# Substitutions in a nanobody designed against dihydrolipoamide dehydrogenase

The target was a protein from Flavobacteriia annotated as dihydrolipoamide dehydrogenase, and the sequence used may represent a single domain. Its site combined a stretch of β-strands with a short helix and the adjoining loops.

Target sequence: MKKILLLLVIAAGFSACEGDQGPPGFDGVNIVAQSFETTVNFSAPDYSVLVPYPNNITVFPNDMTLAYILFDQVPGNNGGLVDVWRLLPQTLYTDFGEFQYNYDFTNGDATLFLDGPASTDFNNLTTADLNNQTFRIVILPAELANNPLLDVTDYEAVMNLANLNNSDIIKIEN

Starting nanobody sequence: EVQLVESGGGLVQAGGSLRLSCVASGIDIGTRGMAWYRQPPGNERDWVATIFKYNPYYADSVKGRFTVSRDNAKNTLYLQMNSLEPEDTATYYCWDSYDQIWGQGTLVTVSS

Computed backbone of the complex, before any changes:
């Protein structure tokens, strides 16, 4: 581990938000993307979960916050499963109506919630809809977010452009 | 600790049916991808079927004959095998994608 080289960067106004994502920039803007993963349960009456950002993540006003749900796992080549991530909001259609997984965010947290028309009774949702739902939150600096080649619905393209490694994503319990 | 225990294997004549069960403990099978694999005698393990939440997937060799399902209340994964052929003879294994844990297997022998 090359900790000595990081000391030179720290001397130039290092923020306390050290992590695998690299340090934030010196001028109160992010220069690298950040991410984390959380698994939540939705329950009555709110069907809503507030997720504070991990301490090593700093979000600035011009950052773009994206949320992806683990929607499916499909067979990969020669065994194993491949995760399928979908950008929120994600609508599902049930026998009892439609609902969506949705989110909003501040500079300190994101809220994950179920939304839908008043006619959809969330009490009819199953444990497969409600429990152990896994989300990845990706925070893009404004310059990456404004890249005209970026398709935010393509999770792997976002992770690749952002230099985020799927194996290094911090997992937090909620 | 995570444990997966398969059952329901046995000897069956071609054209017959069997239902395999995989009872899980230490995990909730509803929260992760679960799969069936099989190992024919003297061969490598081959993927058979997978399920995550609602969506099952099948190998081409078993599509239309096998059905994967689960009962989350019993924490049990099932494989319904219909129209069995001698080529289906194998030890069948349950697999948990998250912990990458295998069951001990259950032998299925299909005679002509």
């Amino acid at each position: 581990m090359k900790k000595i080289l990081l000391l030179l960067v720290i001397a130039a106004g290092f923020s306390a938000c050290e992590g695998d994502q690299g340090p934030p920039g010196f001028d109160g803007v992010n220069i690298v993307a950040q991410s984390f993963e959380t698994t939540v349960n939705f329950s009555a009456p709110d069907y809503s979960v507030l997720v504070p950002y991990p301490n090593n993540i700093t979000v600035f006003p011009n950052d773009m916050t994206l949320a992806y749900i683990l929607f499916d796992q499909v067979p990969g080549n020669n065994g194993g499963l491949v995760d399928v991530w979908r950008l929120l909001p994600q609508t599902l259609y049930t026998d009892f109506g439609e609902f969506q997984y949705n989110y909003d965010f501040t500079n300190g947290d994101a809220t994950l919630f179920l939304d839908g028309p008043a006619s959809t009774d969330f009490n009819n949702l199953t444990t497969a809809d409600l429990n152990n739902q896994t989300f990845r939150i990706v925070i893009l600096p404004a310059e990456l977010a404004n890249n005209p080649l970026l398709d935010v619905t393509d999770y792997e393209a976002v992770m690749n452009l952002a230099n985020l490694n799927n194996s290094d994503i911090i997992k937090i319990e909620n | 600790e995570v444990q997966l225990v398969e059952s329901g294997g046995g000897l069956v004549q071609a054209g017959g049916s069997l239902r395999l069960s995989c009872v899980a403990s230490g995990i909730d099978i509803g929260t992760r991808g679960m799969a069936w694999y099989r190992q024919p005698p003297g061969n490598e393990r081959d993927w058979v079927a997978t399920i995550f939440k609602y969506n099952p997937y099948y190998a081409d060799s078993v599509k239309g004959r096998f059905t994967v399902s689960r009962d989350n209340a019993k924490n049990t994964l099932y494989l319904q095998m219909n129209s069995l052929e001698p080529e289906d003879t194998a030890t069948y294994y349950c697999w948990d994608s998250y912990d990458q844990i295998w069951g001990q297997g259950t032998l299925v022998t299909v005679s002509s």

Residues are numbered sequentially along each chain, not by an antibody convention. All structures and binding outcomes were computed, and none was measured.

In the starting model, the binder's second complementarity-determining region (CDR2) lay along target residues L70 to P75 and reached the helix at A128 and D129. CDR1 met target N132, while CDR3 and part of the framework gathered around target L81. Each step was made on the current lead, the best design up to that point.

## Step 1: Y57→K

Replacing Y57 in CDR2 with lysine gave a poorer predicted binder. The tyrosine had hydrogen-bonded to target D72 and rested against D72, V74 and P75. Lysine formed a salt bridge with D72 but kept only the V74 packing. Elsewhere, binder G33 lost its backbone hydrogen bond to target Q73, and binder N55 and S97 lost their packing against target D72 and L81, respectively. The charge pair apparently did not repay these losses, and the starting design was kept.

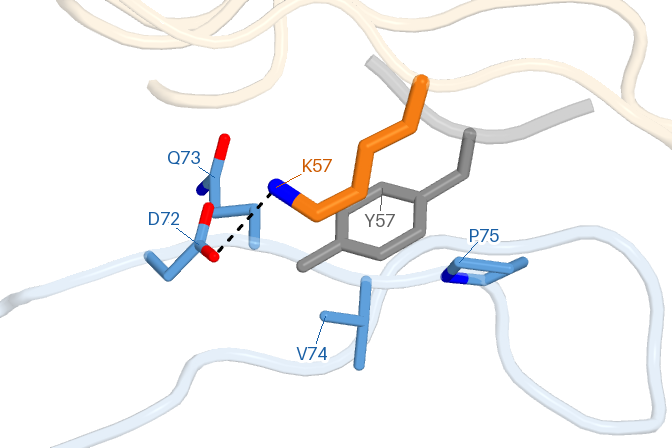
Y57→K beside target D72, Q73, V74 and P75, with the old side chain in gray, the new one in orange and target residues in blue. Only one of the repeated predictions is pictured each time, with dashes for its possible hydrogen bonds; a bond that most other predictions lack is treated as absent in the text.

## Step 2: Y57→H

With histidine at the same position, the design ranked better. H57 kept the hydrogen bond to target D72 and the packing against D72 and V74. As with lysine, contact with target P75 disappeared, as did that between binder S97 and target L81, so neither seemed essential. A compact polar ring may fit beside the aspartate better than a larger ring or a flexible chain. This design became the current lead.

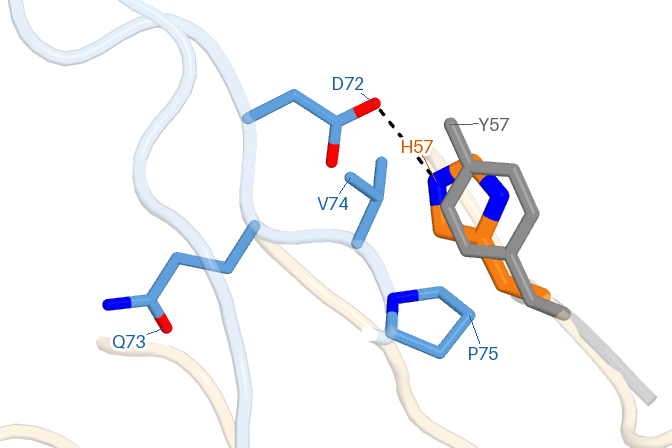
Y57→H with target D72, Q73, V74 and P75.

## Step 3: F52→L

Predicted binding was far weaker after F52→L in CDR2. The phenylalanine had stretched along target L70, F71, D72 and Q73, whereas leucine lay against D72 alone. Both side chains are hydrophobic, which suggested that the breadth and flatness of the ring mattered on this strand. F52 was retained.

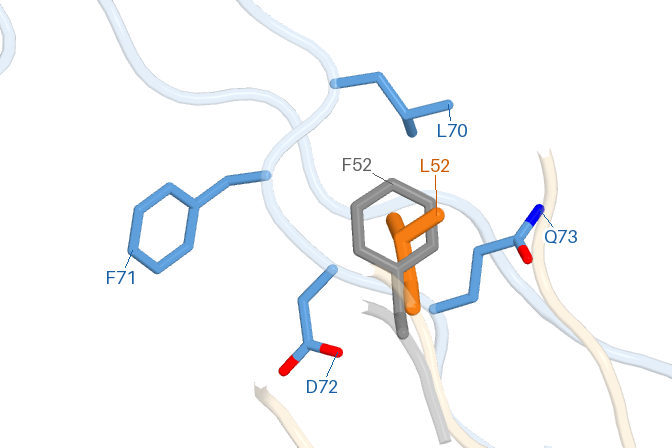
F52→L alongside target L70, F71, D72 and Q73.

## Step 4: G30→D

The CDR1 substitution G30→D left the ranking about the same. Glycine had only grazed target A128. Aspartate settled against that residue and hydrogen-bonded to target T127 in the short helix. The cost of stripping water from a carboxylate, perhaps together with repulsion from target D129, may have offset these gains. The current lead was unchanged.

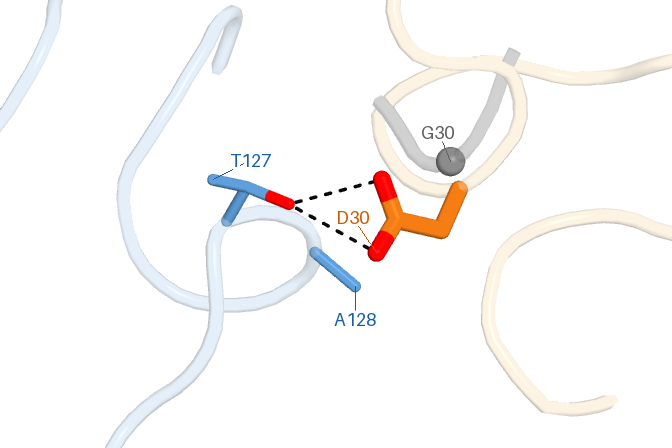
G30→D near target T127 and A128.

## Step 5: R32→E and N55→F

Together, R32→E in CDR1 and N55→F in CDR2 made little difference to predicted binding. R32 had brushed target N132, and glutamate found no lasting partner. At position 55, phenylalanine kept the packing against target D72 and extended it to F71. The substitutions could each have been neutral or could have cancelled, and neither was carried forward.

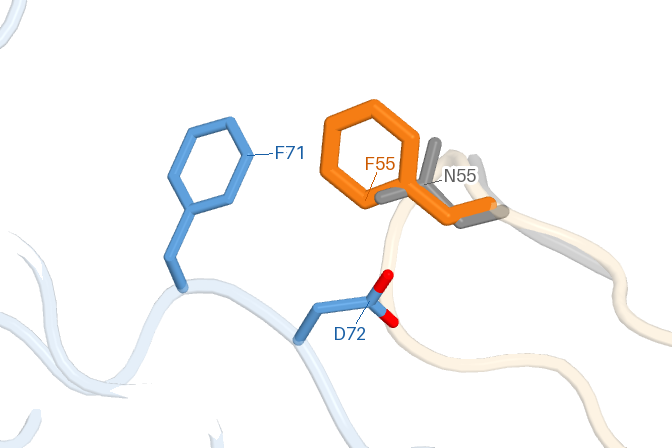
N55→F beside target F71 and D72.

## Step 6: D28→E

The design with D28→E in CDR1 ranked about level with the current lead. Aspartate had made glancing contact with target T127, and the longer glutamate skimmed both T127 and N131. The charge was conserved and neither side chain was firmly engaged, which probably explained the indifference. D28 stayed.

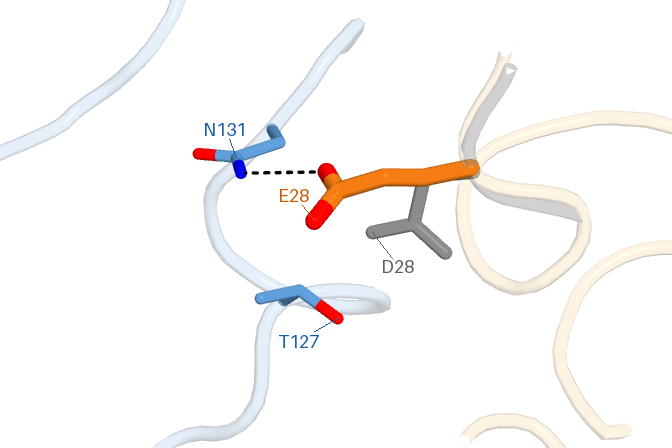
D28→E with target T127 and N131.

## Step 7: F52→W

Tryptophan in place of F52 was predicted to destabilize the complex. It covered the same target residues, L70 to Q73, and added a hydrogen bond to the backbone of F71, so the contacts did not explain the result. The bulkier indole may have fitted less comfortably against the strand. Phenylalanine, now preferred to both a smaller and a larger side chain, was kept.

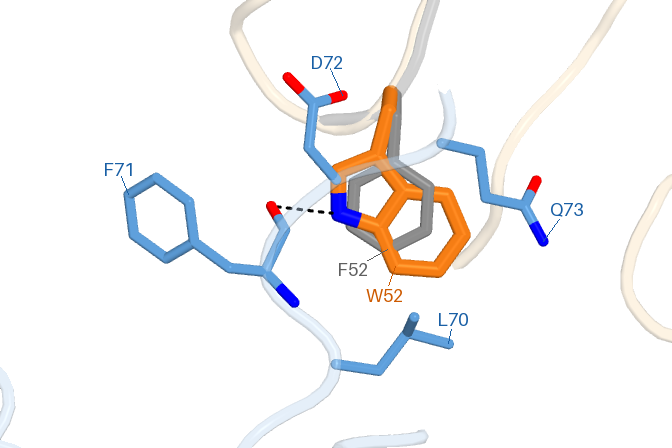
F52→W against target L70, F71, D72 and Q73.

## Step 8: G30→Q

Glutamine at position 30 produced a better predicted binder. Where glycine had scarcely reached target A128, glutamine packed against it and hydrogen-bonded to target T127. Aspartate had made the same contacts without benefit, so these alone could not account for the gain. A longer, neutral amide plausibly reached the helix with less strain or a smaller desolvation cost. Q30 joined H57 in the current lead.

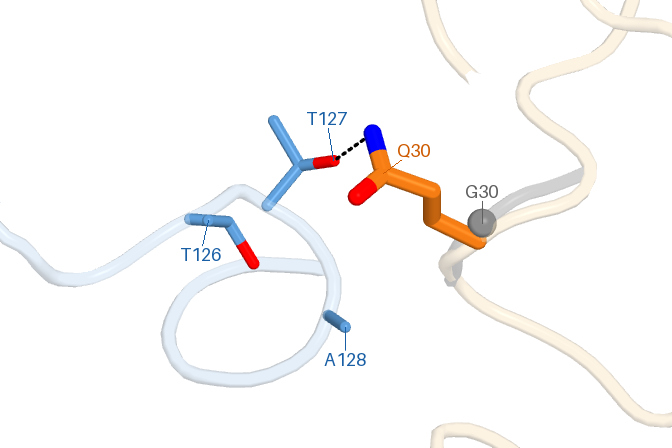
G30→Q beside target T126, T127 and A128.

## Step 9: S97→V and Y98→E

The paired CDR3 substitutions S97→V and Y98→E were predicted to stabilize the complex. In the current lead, S97 had hydrogen-bonded to target Q73, and valine exchanged that bond for packing against Q73 and L81. Y98 had lightly touched target N132 and E173, whereas glutamate formed a hydrogen bond with N132. Binder W95 lost its contact with target L81.

A branched nonpolar side chain suits a leucine surface, and a carboxylate readily accepts a hydrogen bond from an amide. Either or both could have helped, since they were not tested separately. Both were carried forward.

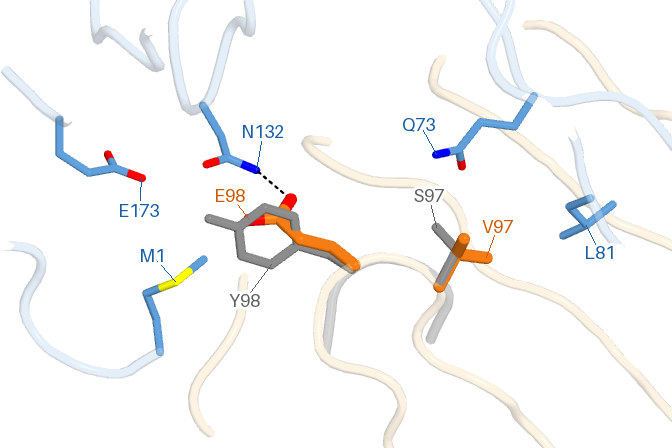
S97→V and Y98→E with target residues including Q73, L81, N132 and E173.

## Step 10: K53→R

Predicted binding was essentially unchanged by K53→R in CDR2. Lysine had hydrogen-bonded to target Q133. Arginine kept that bond, added others to target Y101 and the backbone of L70 and F71, and leaned against F71. Meanwhile, binder Y54 lost its packing against target A128. That loss, or the cost of ordering and desolvating the guanidinium group, may have absorbed the benefit of the richer network. The current lead kept K53.

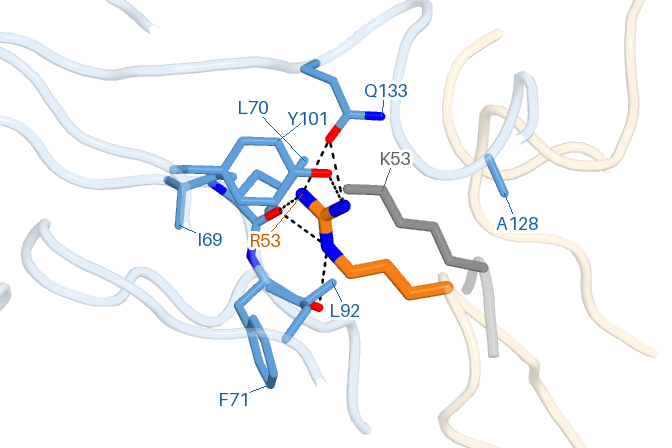
K53→R among target residues including L70, F71, Y101, A128 and Q133.

## Step 11: T50→V

The CDR2 variant T50→V ranked about the same as the current lead. Threonine and valine have nearly the same shape, and both sat against target L81. The contact therefore seemed to depend on a small branched side chain, with little role for the hydroxyl. The substitution was not adopted.

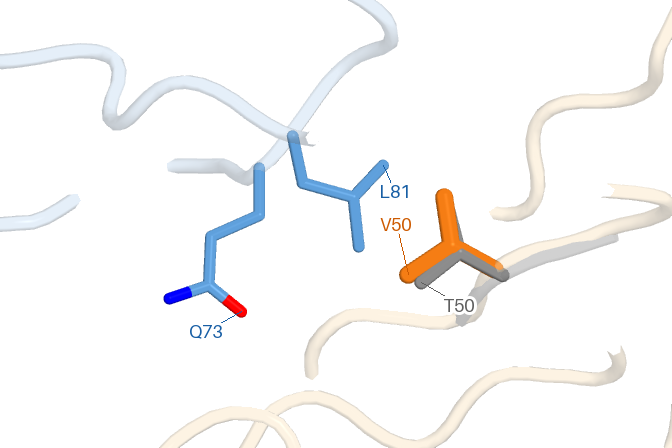
T50→V near target Q73 and L81.

## Step 12: D28→E

Tried on a lead that now carried Q30, V97 and E98, D28→E again had no appreciable effect on the ranking. By this stage D28 hydrogen-bonded to target T127, and glutamate bonded to target N131 instead. Exchanging one polar partner for another appeared to be an even trade, and D28 remained.

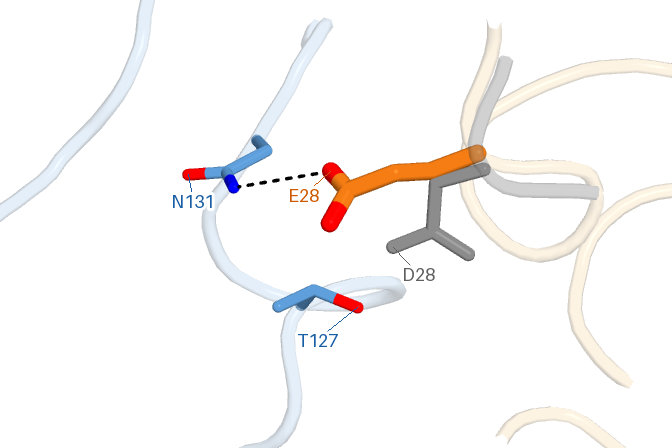
D28→E shown with target T127 and N131.

## Step 13: R32→Y

Changing R32 to tyrosine made predicted binding weaker. Both side chains only brushed target N132, but other parts of CDR1 were affected: binder D28 and Q30 lost their hydrogen bonds to target T127, and Q30 no longer rested on target A128. The ring may have shifted the loop away from the helix. Loss of the positive charge was a less likely cause, since glutamate had been tolerated here, albeit alongside N55→F. R32 was kept.

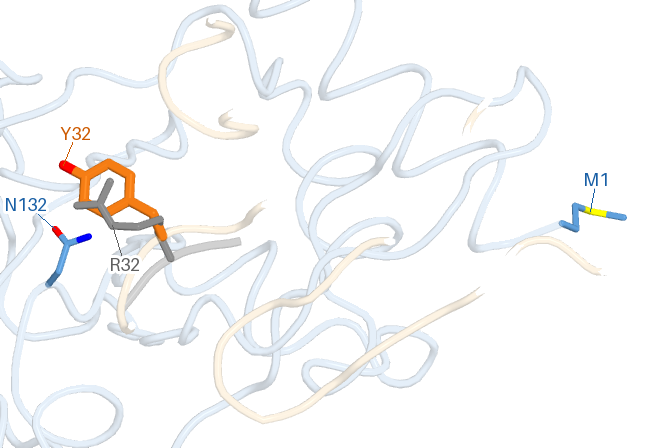
R32→Y with target M1 and N132.

## Step 14: A35→W

The design ranked worse with A35→W at the end of CDR1. Alanine had hardly reached target L81, and tryptophan packed against it. However, binder W47 lost its own contact with L81, and binder V97 lost contact with target Q73. A new hydrogen bond from binder N55 to the backbone of target F71 evidently did not compensate. The indole probably crowded a patch that its neighbours already covered, and A35 was retained.

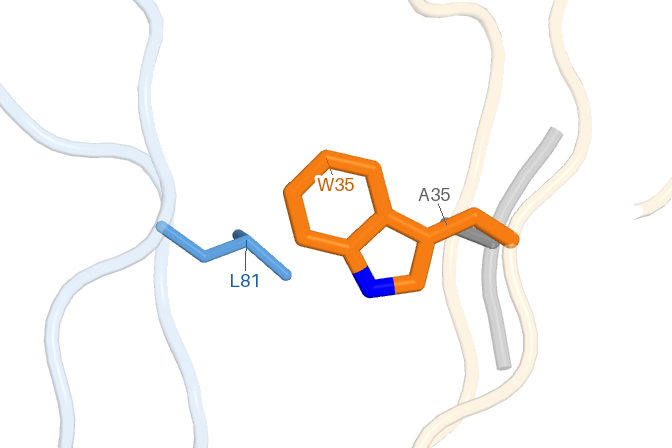
A35→W beside target L81.

## Step 15: F52→L

Repeated on the current lead, F52→L gave a far poorer predicted binder. This time leucine reached target L70, D72 and Q73, missing only F71. Binder Y54 lost its packing against target A128, while binder N55 gained a hydrogen bond to the backbone of target F71. Both leucine variants lacked the packing between position 52 and F71, yet tryptophan had kept it and still ranked worse. The particular size and shape of the phenyl ring seemed to matter, and F52 stayed.

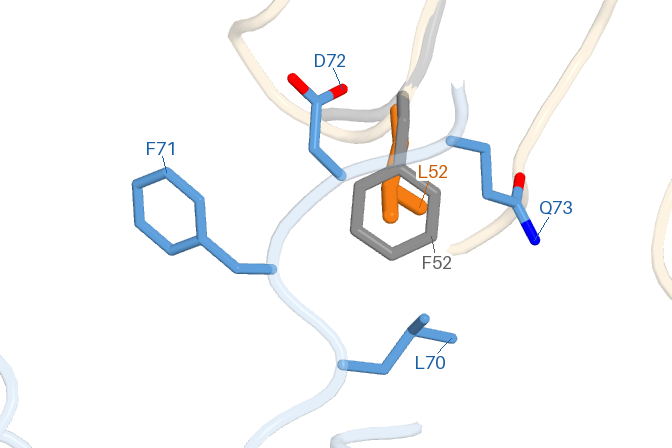
F52→L shown with target L70, F71, D72 and Q73.

## Step 16: Y54→I

Isoleucine in place of Y54 in CDR2 weakened predicted binding. The tyrosine had hydrogen-bonded to target T126 and D129 while lying against A128 and D129. Isoleucine, shorter and without a polar group, made no persistent contact. Binder D28 and Q30 also lost their bonds to target T127, suggesting that Y54 helped to hold CDR1 against the helix. The substitution was discarded.

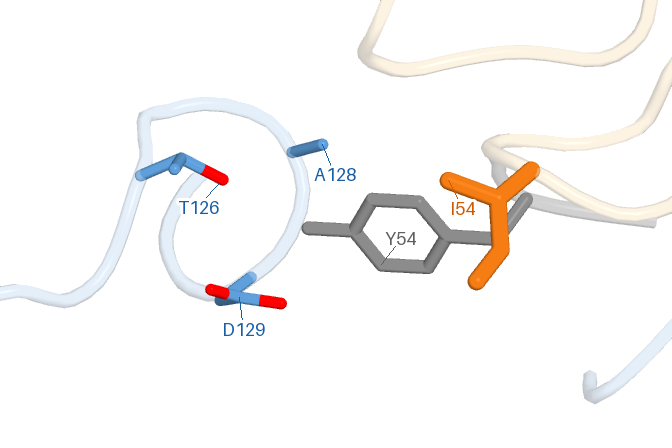
Y54→I near target T126, A128 and D129.

## Step 17: D28→P and Y54→N

Combining D28→P with Y54→N gave a design that ranked far worse. Proline lost the hydrogen bond to target T127 and made no stable contact in its place. Asparagine, although polar, only skimmed target T126, A128 and D129, probably because it lacked the reach of tyrosine. Binder T50 also lost contact with target L81, while binder K53 gained a bond to the backbone of target L70. The penalty could not be divided between the substitutions, and neither was kept.

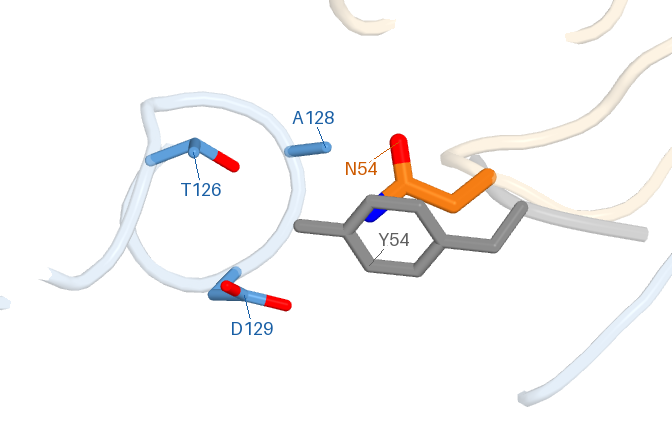
Y54→N with target T126, A128 and D129.

## The resulting design

The best design was the one from step 9, carrying G30→Q, Y57→H, S97→V and Y98→E. It ranked far better than the starting nanobody, and its interface was predicted with confidence.

Final nanobody sequence: EVQLVESGGGLVQAGGSLRLSCVASGIDIQTRGMAWYRQPPGNERDWVATIFKYNPHYADSVKGRFTVSRDNAKNTLYLQMNSLEPEDTATYYCWDVEDQIWGQGTLVTVSS

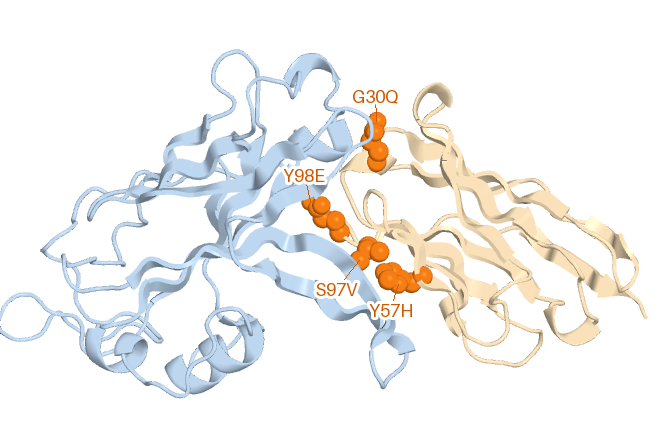
The whole final complex, with the target in pale blue, the binder in pale orange and the side chains that differ from the start as orange spheres.

## What this target wants from a binder

The predictions favored an interface built on aromatic residues in CDR2: phenylalanine at 52 along target L70 to Q73, tyrosine at 54 reaching target T126, A128 and D129, and histidine at 57 beside target D72 and V74.

Around this core, they favored polar partners for the helix and its surroundings, particularly a neutral glutamine at 30 for target T127. Binder D28, T31, K53 and E98 completed this rim. Target L81 was covered by binder W47 and small branched side chains at 50 and 97, although V97 and E98 were supported only as a pair. Conservative substitutions at 28, 50 and 53 were tolerated without gain.

The predictions disfavored leucine or tryptophan at 52, loss of the tyrosine at 54, lysine at 57, tyrosine at 32 and tryptophan at 35. Added hydrogen bonds or a salt bridge did not reliably strengthen predicted binding, so a new contact was best judged together with its fit and with what neighbouring residues gave up.